Redesigning a minibinder against GroES

The target was the bacterial co-chaperonin GroES: MKLVPLSDRVVLKQCEAEETTKSGIILTSSAQEKPQEAEVIAVGPGGMVDGKEVTMQVKTGQKVIYSKYAGTEVKLDGEEYIIVRQSDILAVVE

The starting minibinder was: MKRFSNEEDRRELLKLLARTLRRNLRAGKGSVRINEIAFEDDPELLREFERLKREVLREFREKS

Nothing was measured at the bench, and all structures and effects on binding below are computed predictions.

The first step, S31Y/A38T, ranked far lower than the start. Binder S31 had shared a backbone hydrogen bond with target E94, and binder A38 had rested against target S87 and L90. The variant could not be placed reliably on GroES, so no new contacts were available to show which of the larger side chains was responsible.

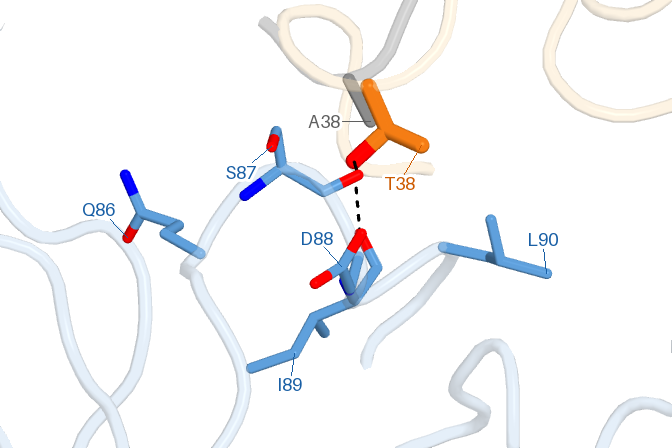
A38T is shown near target S87, I89 and L90, with the old side chain gray, the new one orange and target residues blue. Each close-up shows one of several predicted models, with close polar atoms joined by dashes; only those that persist from model to model count as bonds in the text.

L16F/L21I, also made from the start, was predicted to stabilize the complex and became the working design. In the binder's first helix, L16 had touched target Q36 and I65; phenylalanine kept both and reached P35. Binder position 21 made no steady contact either way, while binder F4 gained contacts with target E33 and K34. Aromatic rings pack well against proline, making F16 a plausible contributor, though it was not tested alone.

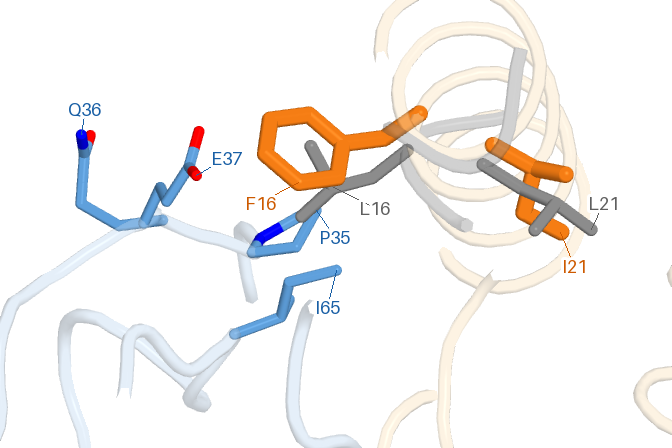
L16F and L21I are shown with target P35, Q36, E37 and I65.

Next, F16I/R33Q/E40K ranked lower and was dropped. Binder I16 retained only target P35. On the binder's strand, Q33 kept the backbone bond to target V92 but lost arginine's packing there, its salt bridge to E94 and its hydrogen bond to the Q57 backbone. Binder K40 lost a marginal contact with target K52, which carries the same charge. Any of these losses could have mattered.

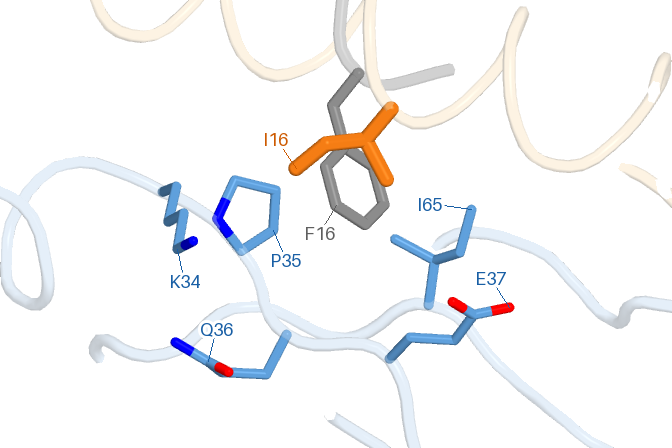
F16I is shown with target P35, Q36 and I65.

E8K/R33L/A38L/F39V was predicted to destabilize the complex greatly and was discarded. Binder E8 had hydrogen-bonded to target S30, R33 had paired with target E94, and the loop residues A38 and F39 had covered target L90. Leucine cannot form a salt bridge, and the reshaped loop may have fitted poorly, but no dependable structure emerged to check either idea.

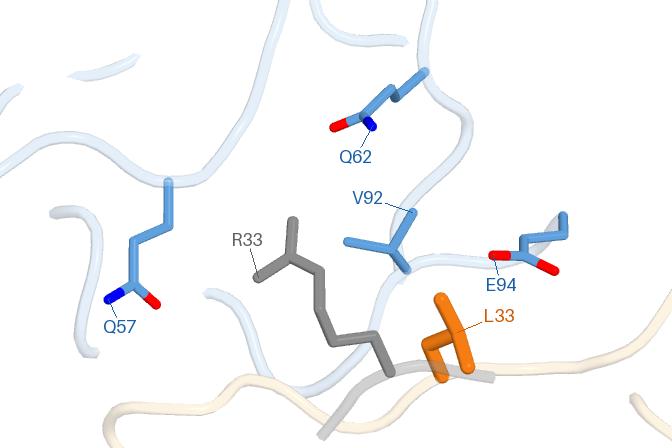
R33L is shown with target Q57, Q62, V92 and E94.

With E8I/R23F the design ranked lower, and neither substitution was kept. The binder's first helix lost the hydrogen bond from E8 to target S30 and the salt bridge from R23 to target E37. Neither replacement found a steady contact, suggesting that these polar sites had little use for hydrophobic side chains.

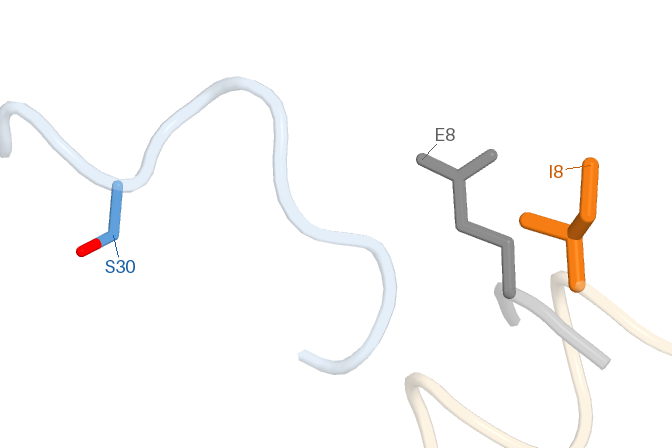
E8I is shown with target S30.

R3H/E8M also ranked below the working design. Binder R3 had lain against target E33, whereas histidine hydrogen-bonded to target S67. Binder M8 lost target S30, and binder F4 lost its hold on target E33 and K34. The new bond apparently did not make up for these losses.

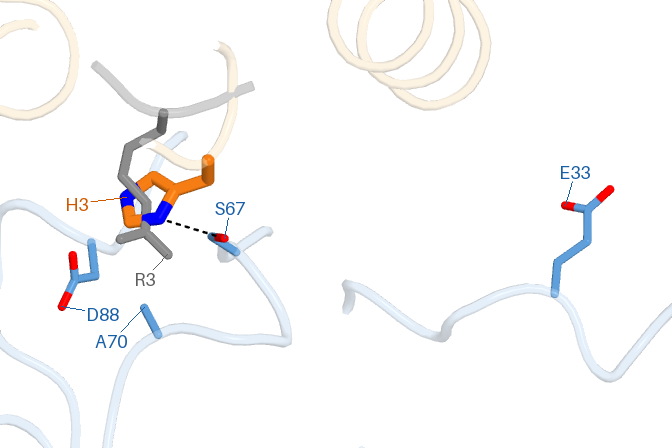
R3H is shown with target E33, S67, A70 and D88.

N6K/F16W was predicted to destabilize the complex and was set aside. Binder N6 had only grazed target S30 and Q32, and lysine made no steady contact. Binder W16 kept target P35 and Q36 but lost I65, and the binder shifted. Together with the isoleucine variant, this suggested that phenylalanine had the size and shape to span target P35 and I65.

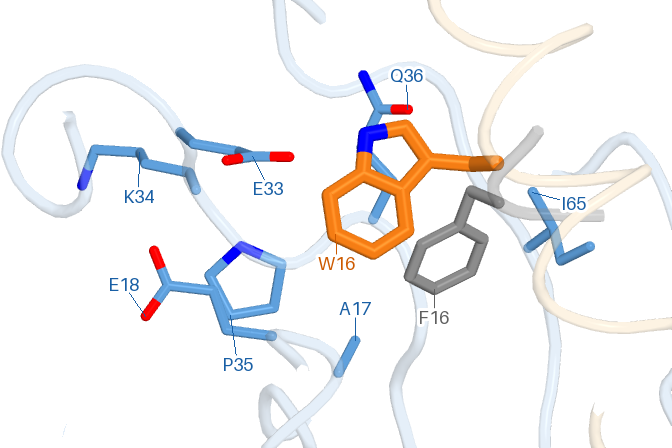
F16W is shown with target K34, P35, Q36 and I65.

N24D/A38R ranked far lower and was not kept. Binder N24 had hydrogen-bonded to the backbone of target E94, and binder A38 had touched target L90. Aspartate may have been repelled by target E94, or arginine may have been too bulky, but the binding position was too uncertain to tell. Threonine, leucine and arginine at binder position 38 had now each accompanied such uncertainty, hinting at a need for a small residue, although none was tried alone.

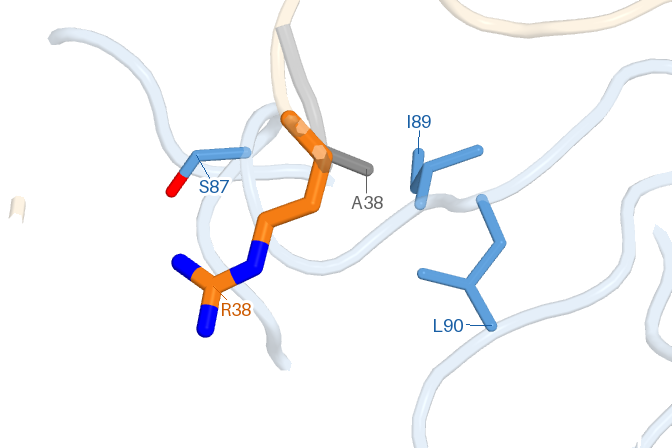
A38R is shown with target S87, I89 and L90.

The working design also stayed in place after T20S/R23I/N24G, which ranked lower. Binder S20 kept target I65 but lost V93, I23 gave up the salt bridge to target E37, and G24 lost the bond to target E94. Glycine may also have loosened the binder's first helix.

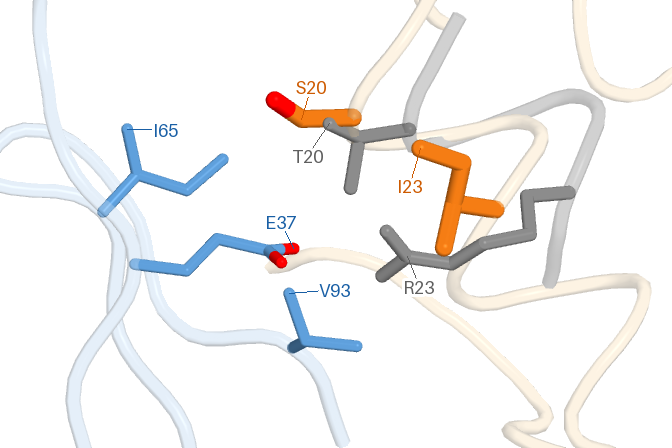
T20S and R23I are shown with target E37, I65 and V93.

T20I/N24Q/G30P/I37E ranked higher, and all four substitutions were carried forward. Binder I20 met target I65 and V93 as threonine had, but with a wholly nonpolar side chain suited to them. Binder Q24 traded the bond to target E94 for packing against V93, while binder P30, like glycine, only brushed target E94. In the loop after the strand, binder E37 kept target S87 and added a hydrogen bond to target Q86. The gain could not be assigned to any one change.

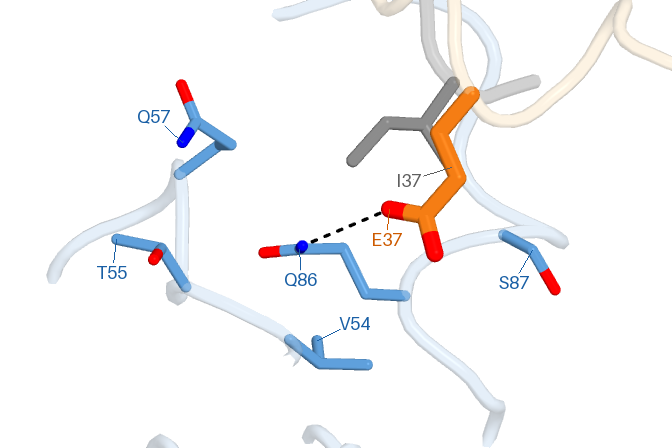
I37E is shown with target Q57, Q86 and S87.

S31G/N35L was predicted to stabilize the complex further and joined the working design. Binder N35 had hydrogen-bonded to the backbone of target Q86 and I89. Leucine gave up those bonds, kept the backbone pairing with target L90 and nestled against I89, L90 and V92, a nonpolar patch that probably suited it better. Binder G31 also restored the backbone bond to target E94, which S31 had by then lost, and binder Q24 and K29 gained contacts with that same residue.

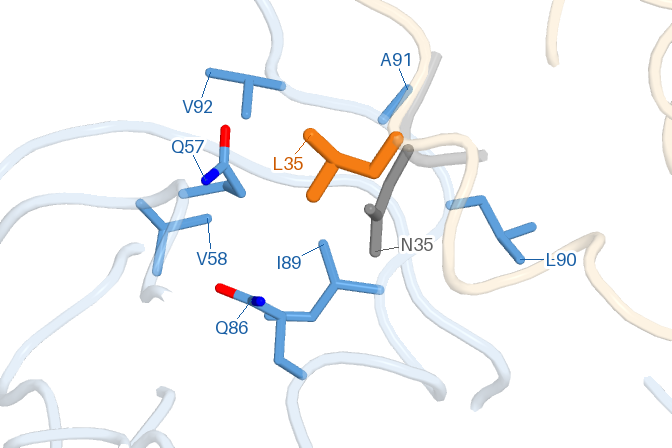
N35L is shown with target Q86, I89, L90 and V92.

M1S/K29R/L57E ranked higher and was adopted. Binder R29 lay against target E94, as lysine had, keeping a positive charge near that acid. Binder positions 1 and 57, at the N-terminus and in the second helix, had no steady target contact before or after. The contacts did not explain the improvement.

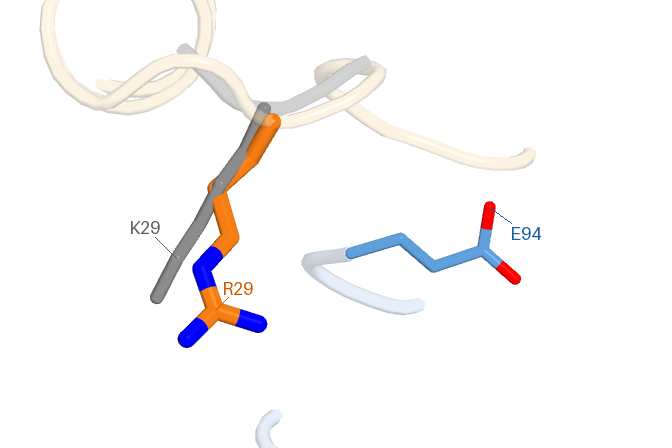
K29R is shown with target E94.

A large destabilization was predicted for N6P/R29I, which was rejected. Binder I29 lacked arginine's charge and scarcely reached target E94. Binder P6 lost only a faint contact with target Q32, but nearby binder R3 lost its salt bridge to target D88, and F4 left target K34 and S67. The missing charge, a proline-stiffened N-terminal loop or both could have been responsible.

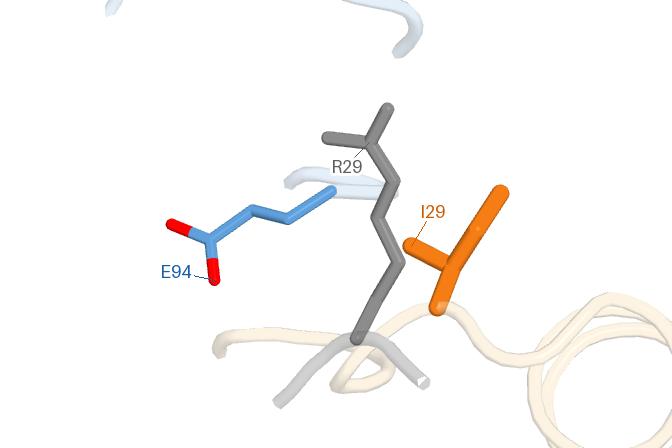
R29I is shown with target E94.

F4R/R23S/F39M ranked far below the working design. Binder F4 had touched target E33, K34, P35, S67 and L90, whereas arginine held none of them steadily. Binder S23 lost the salt bridge to target E37, and M39 only skimmed target L90, where phenylalanine had packed. Removing two aromatic rings and a charge pair probably weakened several parts of the modelled interface at once.

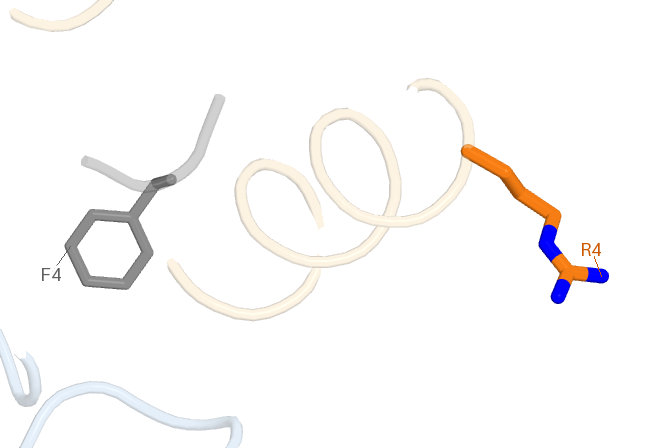
F4R is shown with the old binder laid onto the new pose and no target residue close enough to draw.

F4Y/V32I/F49A was predicted to stabilize the complex and became the working design. Binder Y4 kept a ring against target E33 and L90 and hydrogen-bonded to S67, though it left K34 and P35. On the binder's strand, I32 settled against target A91, which valine had only grazed, while A49 in the second helix gave up phenylalanine's contact with that residue. Isoleucine may thus have compensated for the lost ring, but the separate contributions remained unknown.

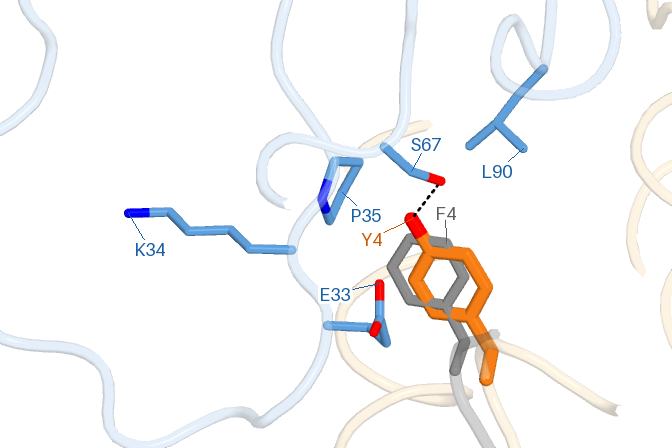
F4Y is shown with target E33, K34, P35, S67 and L90.

I20E/F39M ranked far lower and was dropped. Binder E20 kept target I65 but lost V93, and M39 had no steady contact with target L90. The binder shifted, drawing its R3 and Y4 away from target E33. A charge on a hydrophobic patch was probably costly, though F39M had now appeared in two steep declines and may have shared the blame.

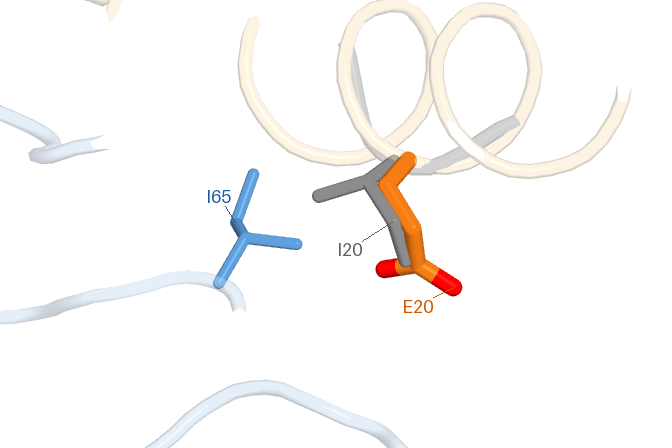
I20E is shown near target I65, with the old binder laid onto the new pose.

The best design overall carried M1S/F4Y/L16F/T20I/L21I/N24Q/K29R/G30P/S31G/V32I/N35L/I37E/F49A/L57E. It ranked far higher than the start, and its interface was predicted with confidence.

Its sequence was: SKRYSNEEDRRELLKFLARIIRRQLRAGRPGIRILEEAFEDDPELLREAERLKREVEREFREKS

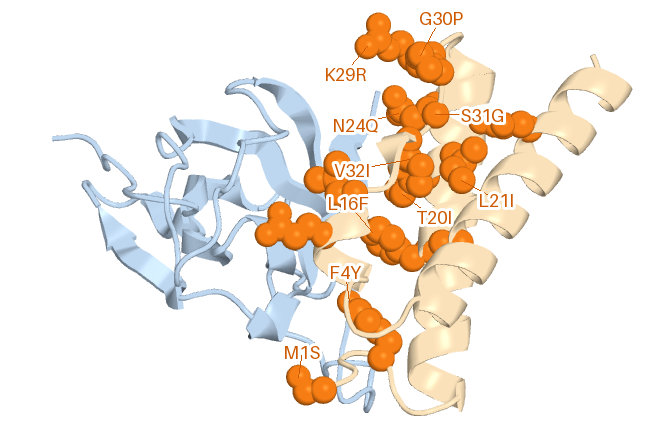
The final complex is shown with the target pale blue, the binder pale orange and side chains that differ from the start as orange spheres.

The predictions favored a binder that paired its backbone at positions 31, 33 and 35 with target E94, V92 and L90, and covered the nearby hydrophobic surface with well-fitted side chains. On the binder, that meant phenylalanine at 16 across target P35 and I65, isoleucine at 20 against target I65 and V93, isoleucine at 32 on target A91, and leucine at 35 against target I89, L90 and V92. Around target L90, they favored aromatic rings at binder positions 4 and 39 and a small alanine at 38.

They also favored complementary polar partners: binder R3, R23 and R33 with target D88, E37 and E94 respectively, binder R29 beside target E94, and binder E37 and E40 with target Q86 and K52. Because substitutions always came in groups, each preference remained an inference. On that evidence, the changes to avoid in the binder were enlarging A38, replacing F16 with isoleucine or tryptophan, removing the rings at 4 or 39, putting a charge at 20, and stripping the native charge from 8, 23, 29 or 33.